Engineer: The target is a DUF3224 domain-containing protein from Tessaracoccus, possibly just one domain of it. Where does our minibinder sit?

Analyst: Across a face of strands and the adjoining loops. The structures and outcomes here all come from calculation rather than experiment.

Engineer: The target sequence is MSEYRATFEVELLPTETVVEGTDRMNLTKTWSGDLEGTSHGTLVSAGDPAHGTAGYVAIERFTGTIAGRRGTVVFQQFATMDGGDAALYYEATPGSGTDELTGFRGSLELTVEDGVHSIVLRTGD

The starting binder is MSREERNAEDLEEYFKENGLEDFLTVFKKFREYKERGNISEEELEEFKREYEEVVEEDGGNSIPALIISLAIALFIARQEKRLEEERRR

A model of the two together, with the target as the first chain:
Amino acid sequence: MSEYRATFEVELLPTETVVEGTDRMNLTKTWSGDLEGTSHGTLVSAGDPAHGTAGYVAIERFTGTIAGRRGTVVFQQFATMDGGDAALYYEATPGSGTDELTGFRGSLELTVEDGVHSIVLRTGD
Amino acid sequence: MSREERNAEDLEEYFKENGLEDFLTVFKKFREYKERGNISEEELEEFKREYEEVVEEDGGNSIPALIISLAIALFIARQEKRLEEERRR
Repeated sequence: MSEYRATFEVELLPTETVVEGTDRMNLTKTWSGDLEGTSHGTLVSAGDPAHGTAGYVAIERFTGTIAGRRGTVVFQQFATMDGGDAALYYEATPGSGTDELTGFRGSLELTVEDGVHSIVLRTGD
Repeated sequence: MSREERNAEDLEEYFKENGLEDFLTVFKKFREYKERGNISEEELEEFKREYEEVVEEDGGNSIPALIISLAIALFIARQEKRLEEERRR
């Protein structure tokens, strides 16, 4: 089990949703640290966040290096909030790695503090 | 009190109890603006400044703050697009 640390900058661009009752944003991330590279992805959200209930799913394709291993891998997110009761899963999609990231497995823990999006990536190998 | 009002108050109490009072202030303004729908260009510019000063700094140590931050970003982006389209005429 290894831990890697990185930060990212993110841009969110609303786009037309394909599912009635949801909202969709495309995302682009620039990663620094133990992950270096870019991600492109999409996020679909629903609920009533002004009244404390919401959720989203997101998927993104990372291209770059992870701890010096070059390739691509997909990360996926699933988040819910019901009042103050919330959860987030954020994981590398199994089987999605390419090149030196073939077979990559891991989970991501996201925090944002002082405007900095910070990640702890924990690998299964 | 409706379930919607109770859920919003539960979330506000969460922010207060977790030391996110500045974030709570921005969340309350988000709730007001969301209820009204469209806001003026002046209101939007003020709200964007508050978002940048508060939400970007404090909006991430918890999953609720992260989700609300995404919702505010979406609201701001949609208001910007609406106002740009109105000026295009």

The first mutation is phenylalanine 27 to tyrosine, in binder helix 2, where it touches target Ala50.

Analyst: That is predicted to be harmless, with no real gain, so the baseline stays. Tyrosine hydrogen-bonds to the target backbone at Pro49, Ala50 and Gly52, perhaps only replacing bonds to water.

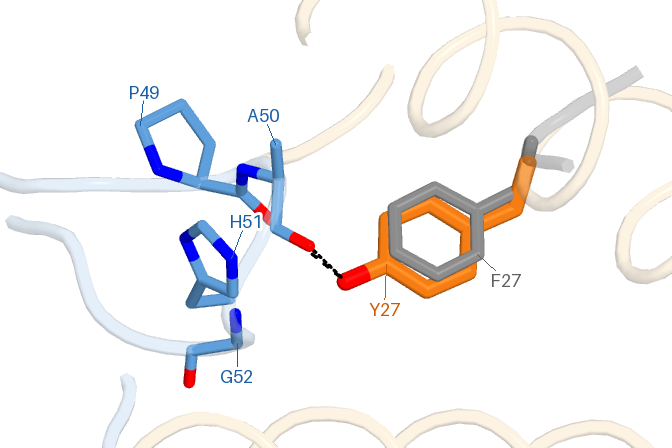
Phenylalanine 27 to tyrosine beside target Pro49 to Gly52, with the old side chain gray, the new one orange and target residues blue. These views use one predicted model apiece and draw its polar contacts as dashes; the text follows the consensus of the predictions, so the two can differ.

Engineer: Next are glutamate 4 to tyrosine and alanine 8 to aspartate, both by target His51, with leucine 70 to alanine, by target Tyr56, and leucine 74 to phenylalanine, by target Pro14, Asp23 and Met25.

Analyst: Together they are predicted to be very harmful. Asp8 hydrogen-bonds to His51, but Ala70 loses Tyr56, and binder Leu11 loses target Gly52 and Met81. Poorer hydrophobic packing may be responsible.

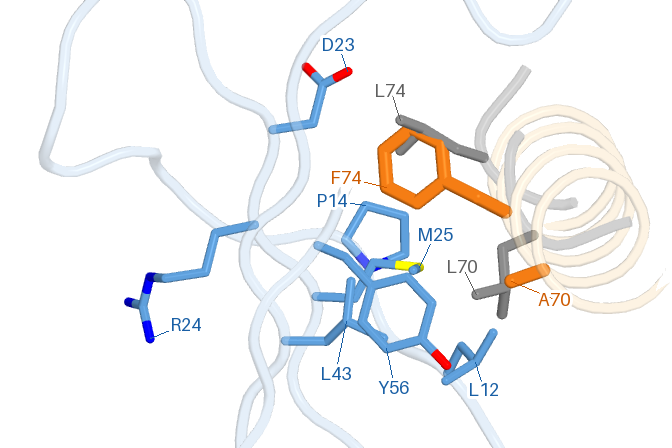
Leucine 74 to phenylalanine and leucine 70 to alanine, near target Pro14, Met25 and Tyr56.

Engineer: What about glutamate 4 to tyrosine and leucine 74 to isoleucine, plus arginine 31 to methionine and lysine 34 to alanine? The last two touch target Ala50, and Arg31 hydrogen-bonds to its backbone.

Analyst: The set is predicted to be harmful. That bond disappears, Ala34 hardly reaches Ala50, and Ile74 loses target Pro14. Any of these could contribute.

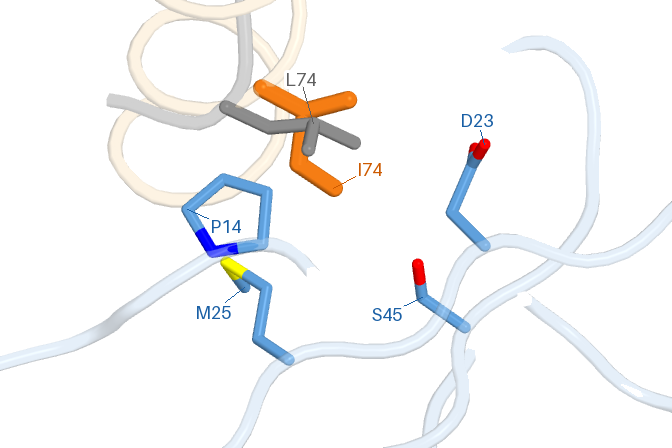
Leucine 74 to isoleucine, near target Pro14, Asp23 and Met25.

Engineer: And proline 64 to leucine? In binder helix 4, it rests against target Met81 and Ala86.

Analyst: This is predicted to be severely harmful. Leucine adds target Gly84, but binder Leu11 loses target Gly52, Met81 and Gly83. The larger side chain probably pushes helix 1 away.

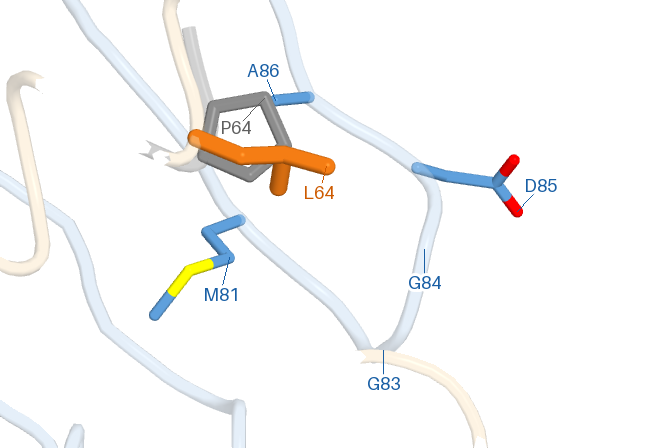
Proline 64 to leucine, near target Met81, Gly84 and Ala86.

Engineer: Then comes asparagine 7 to lysine, in binder helix 1, against target Thr53.

Analyst: It is predicted to be helpful and becomes the baseline. Lysine keeps Thr53, reaches target Gly83 and forms a salt bridge with target Asp82. Its length and positive charge likely suit that acidic spot.

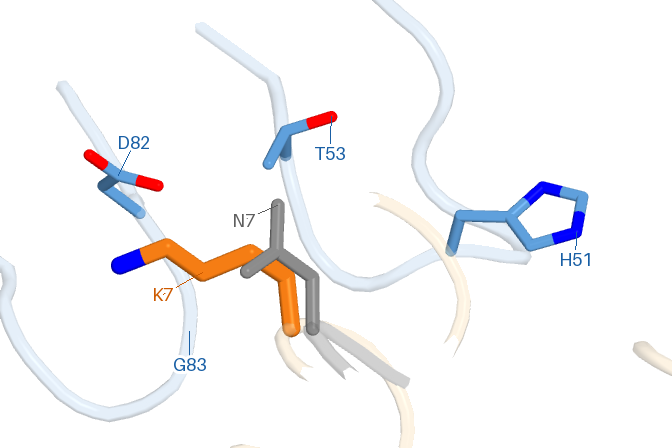
Asparagine 7 to lysine, near target Thr53, Asp82 and Gly83.

Engineer: From there, take lysine 7 to tyrosine, glutamate 4 to arginine by target His51, leucine 11 to tyrosine by target Gly52, Met81 and Gly83, and alanine 71 to valine by target Pro49.

Analyst: The combination is predicted to be very harmful, and the binder's placement becomes too uncertain to read contacts. Crowding and removal of the Lys7 charge are plausible causes.

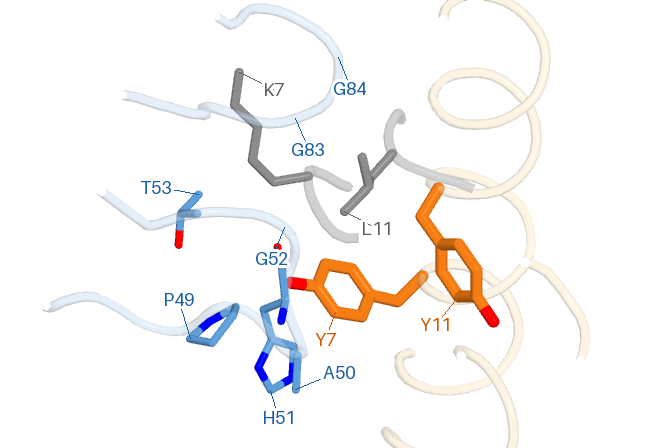
Lysine 7 to tyrosine and leucine 11 to tyrosine, overlaid on the baseline pose near target Gly52, Thr53 and Gly83.

Engineer: This round has glutamate 35 to aspartate, glutamate 56 to lysine, glycine 59 to lysine and alanine 77 to leucine. Glu35 has no lasting contact, Glu56 bonds backbone to backbone with target Gly115, Gly59 grazes target Val112, and Ala77 touches target Pro14.

Analyst: These are predicted to be helpful, and all enter the baseline. Asp35 hydrogen-bonds to target His51, Leu77 adds target Leu12, and binder Val55 takes over the Gly115 bond. The lysines make little contact, though their charge may suit nearby acidic target residues. No mutation can be credited alone.

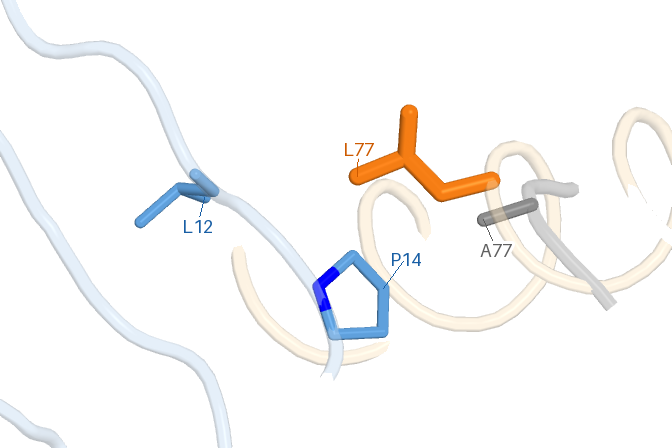
Alanine 77 to leucine, near target Leu12 and Pro14.

Engineer: How does isoleucine 67 to phenylalanine fare? It sits against target Tyr56 and Met81.

Analyst: The change is predicted to be harmful, although the ring adds target Ala54, Gly55, Ala79 and Thr80. Binder Ile68 loses Met81, suggesting that the bulk displaces a neighbour.

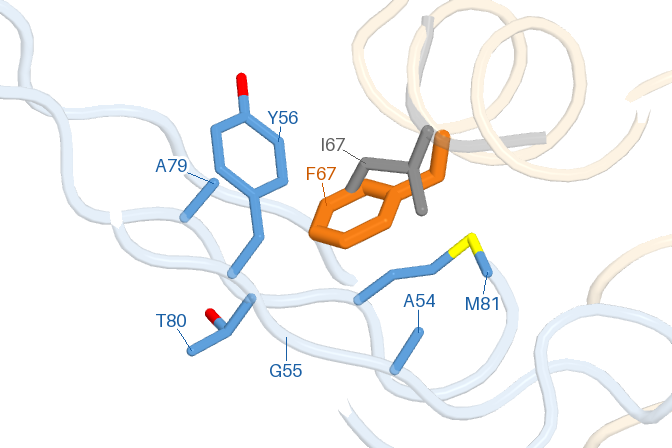
Isoleucine 67 to phenylalanine, near target Ala54, Tyr56 and Met81.

Engineer: And leucine 11 to histidine, between target Gly52, Met81 and Gly83?

Analyst: That alone is predicted to be very harmful. Histidine loses Met81, and binder Ala8 loses its backbone bond to target His51. A polar ring probably fits this hydrophobic spot poorly.

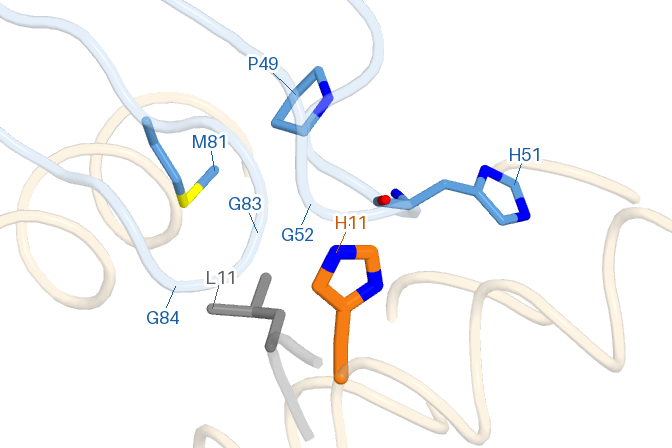
Leucine 11 to histidine, near target Gly52, Met81 and Gly83.

Engineer: Now take leucine 11 to valine, tyrosine 14 to tryptophan by target Gly84, glycine 60 to alanine, whose backbone bonds to target Val112, and leucine 77 to proline by target Leu12 and Pro14.

Analyst: They are predicted to be strongly harmful. Val11 keeps its partners, but the others make only faint contact. Proline may also distort helix 4.

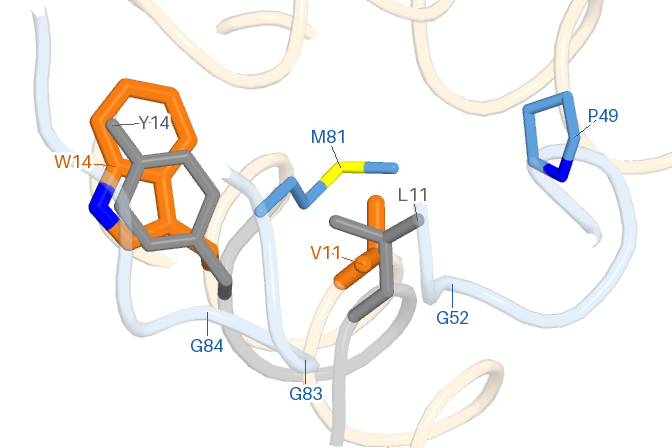
Leucine 11 to valine and tyrosine 14 to tryptophan, near target Gly52, Met81 and Gly84.

Engineer: Consider lysine 7 to arginine, at target Asp82, with lysine 56 to asparagine and lysine 59 to leucine, both loosely engaged. Add isoleucine 63 to tryptophan, against target Ala86, Ala87 and Leu88.

Analyst: This group is predicted to be very harmful. Arg7 keeps the salt bridge but loses target Gly83. Trp63 trades Ala87 for target Leu110, which binder Leu66 loses, so crowding is one possibility.

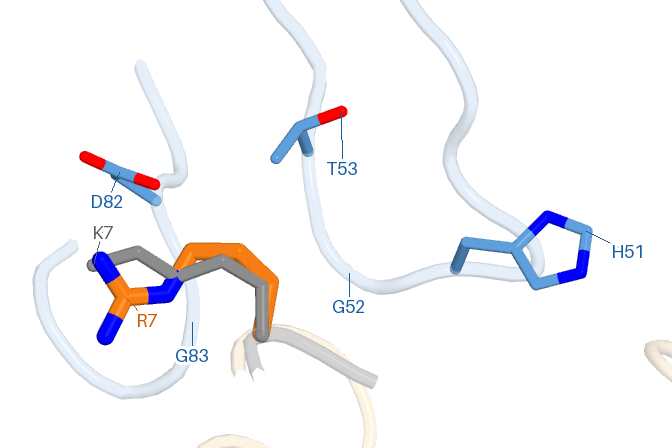
Lysine 7 to arginine, near target Thr53, Asp82 and Gly83.

Engineer: Next is aspartate 10 to glutamate, which skims target Gly83 and Gly84. With it come lysine 34 to alanine, glycine 60 to leucine and leucine 77 to alanine, by target Ala50, Val112 and Leu12 respectively.

Analyst: The result is predicted to be harmful. Leu60 keeps its backbone bond and leans on Val112, but the alanines give up Leu12 and most contact with Ala50, which may outweigh that.

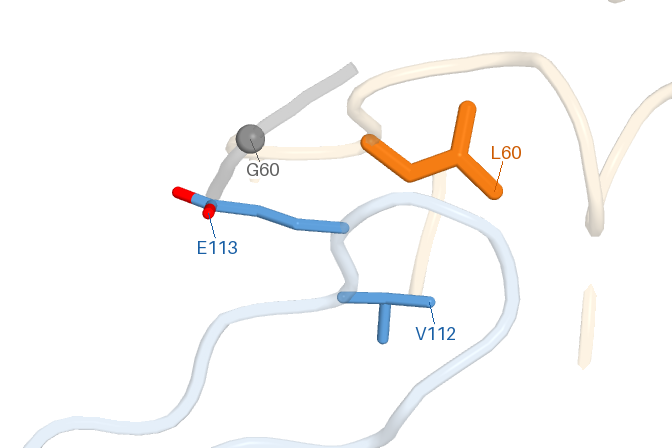
Glycine 60 to leucine, near target Val112 and Glu113.

Engineer: What of isoleucine 67 to leucine, isoleucine 68 to valine, leucine 70 to methionine and leucine 74 to valine? Between them they cover target Pro14, Asp23, Met25, Leu43, Pro49, Tyr56 and Met81.

Analyst: That repacking is predicted to be severely harmful. Leu67 and Met70 gain partners, but Val68 loses Met81 and Val74 loses Met25. The shorter side chains may leave gaps.

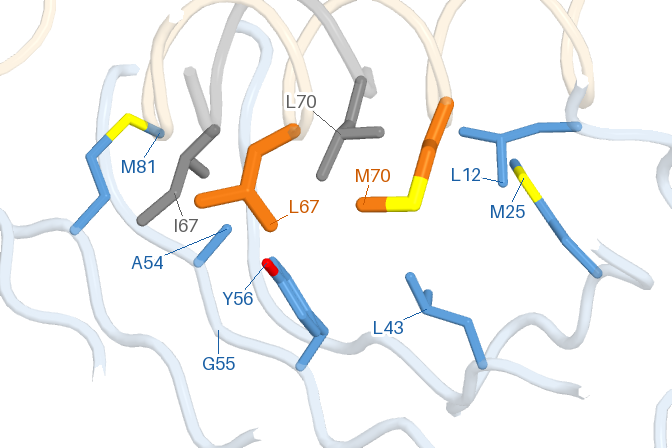
Isoleucine 67 to leucine and leucine 70 to methionine, near target Met25, Leu43, Tyr56 and Met81.

Engineer: Then phenylalanine 27 to tyrosine and phenylalanine 30 to tyrosine, both at target Ala50, join isoleucine 67 to valine, at target Tyr56 and Met81, and arginine 78 to alanine, at a salt bridge with target Asp23.

Analyst: Collectively they are predicted to be very harmful. Val67 keeps its partners, but the salt bridge goes, as does binder Asp35's bond to target His51. Those polar losses are likely contributors.

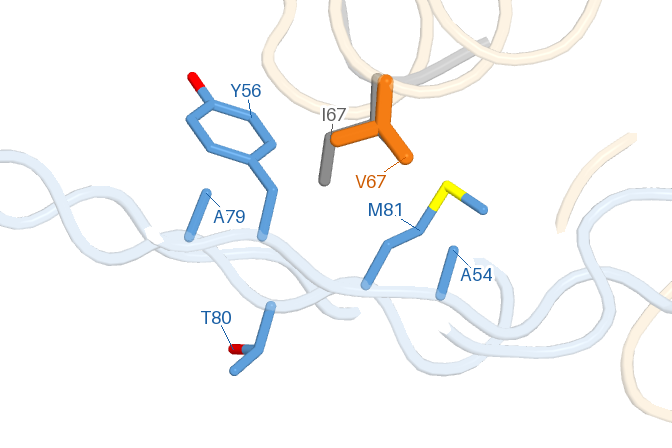
Isoleucine 67 to valine, near target Tyr56 and Met81.

Engineer: And lysine 34 to glutamate, against target Ala50?

Analyst: It is predicted to be harmful, yet the contacts are unchanged and don't explain why. Repulsion from target Asp48 is only a guess.

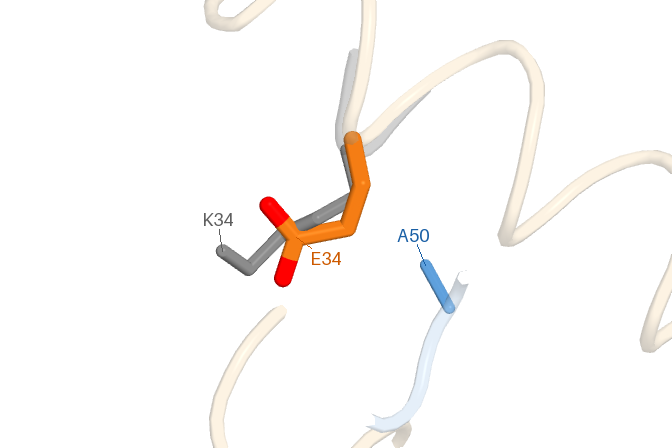
Lysine 34 to glutamate, beside target Ala50.

Engineer: Take lysine 7 to leucine and leucine 11 to proline, at target Asp82 and Met81 respectively. Add alanine 73 to leucine, which grazes target Leu12, and leucine 77 to valine, which rests against it.

Analyst: These are predicted to be very harmful. Leu73 picks up Leu12 as Val77 drops it, but the Asp82 bridge and position 11's Met81 contact vanish. Proline probably disturbs helix 1.

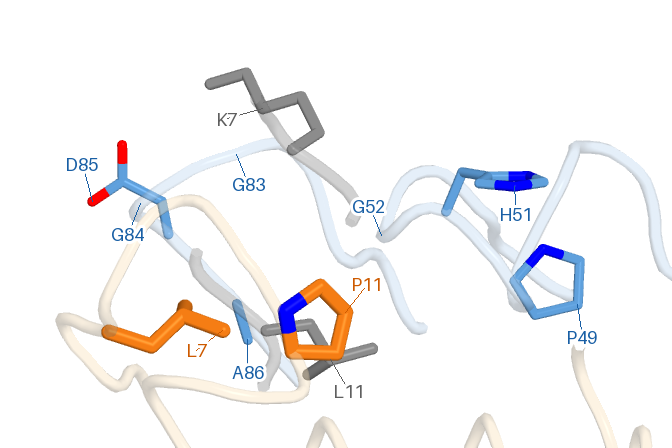
Lysine 7 to leucine and leucine 11 to proline near target His51, Gly52 and Gly83, with the baseline binder overlaid on the new pose.

Engineer: What about leucine 74 to isoleucine alone, at target Pro14, Asp23 and Met25?

Analyst: Even this is predicted to be harmful. Isoleucine keeps only Met25, and binder Ile67 loses target Tyr56. Branching nearer the backbone seems to fit less well.

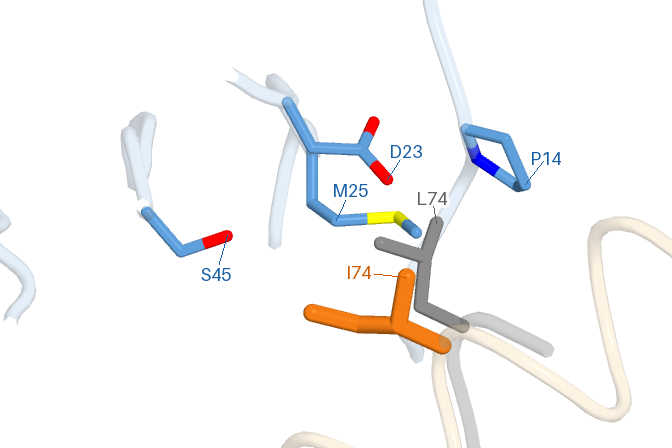
Leucine 74 to isoleucine, near target Pro14, Asp23 and Met25.

Engineer: Which design comes out best?

Analyst: The one carrying Lys7, Asp35, Lys56, Lys59 and Leu77, predicted to be far better than the start, with a confidently modelled interface: MSREERKAEDLEEYFKENGLEDFLTVFKKFREYKDRGNISEEELEEFKREYEEVVKEDKGNSIPALIISLAIALFILRQEKRLEEERRR

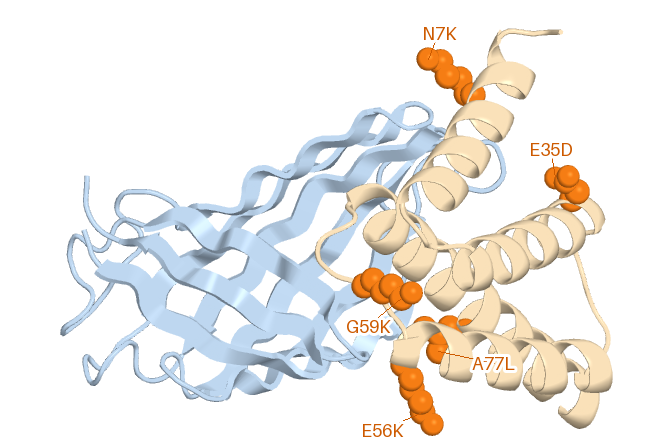
The final complex, with the target pale blue, the binder pale orange and side chains that differ from the start as orange spheres.

Engineer: So what does this target want?

Analyst: The predictions favor a closely fitted hydrophobic centre: binder Leu11 and Ile67 against target Met81, compact Pro64 at target Ala86, and Leu74 by target Pro14 and Met25. At the edges, they favor binder Lys7 opposite target Asp82 and Lys34 beside target Ala50.

With less certainty, since these changed only in groups, they favor binder Ile63, Ile68, Leu70 and Leu77 along the hydrophobic face, Arg78 at target Asp23, and Arg31 and Asp35 bonding to the target's Ala50–His51 loop.

They argue against extra bulk at binder positions 64 and 67, a polar ring at 11, an acid at 34 and branching near the backbone at 74. Fit appears to matter more than added contacts.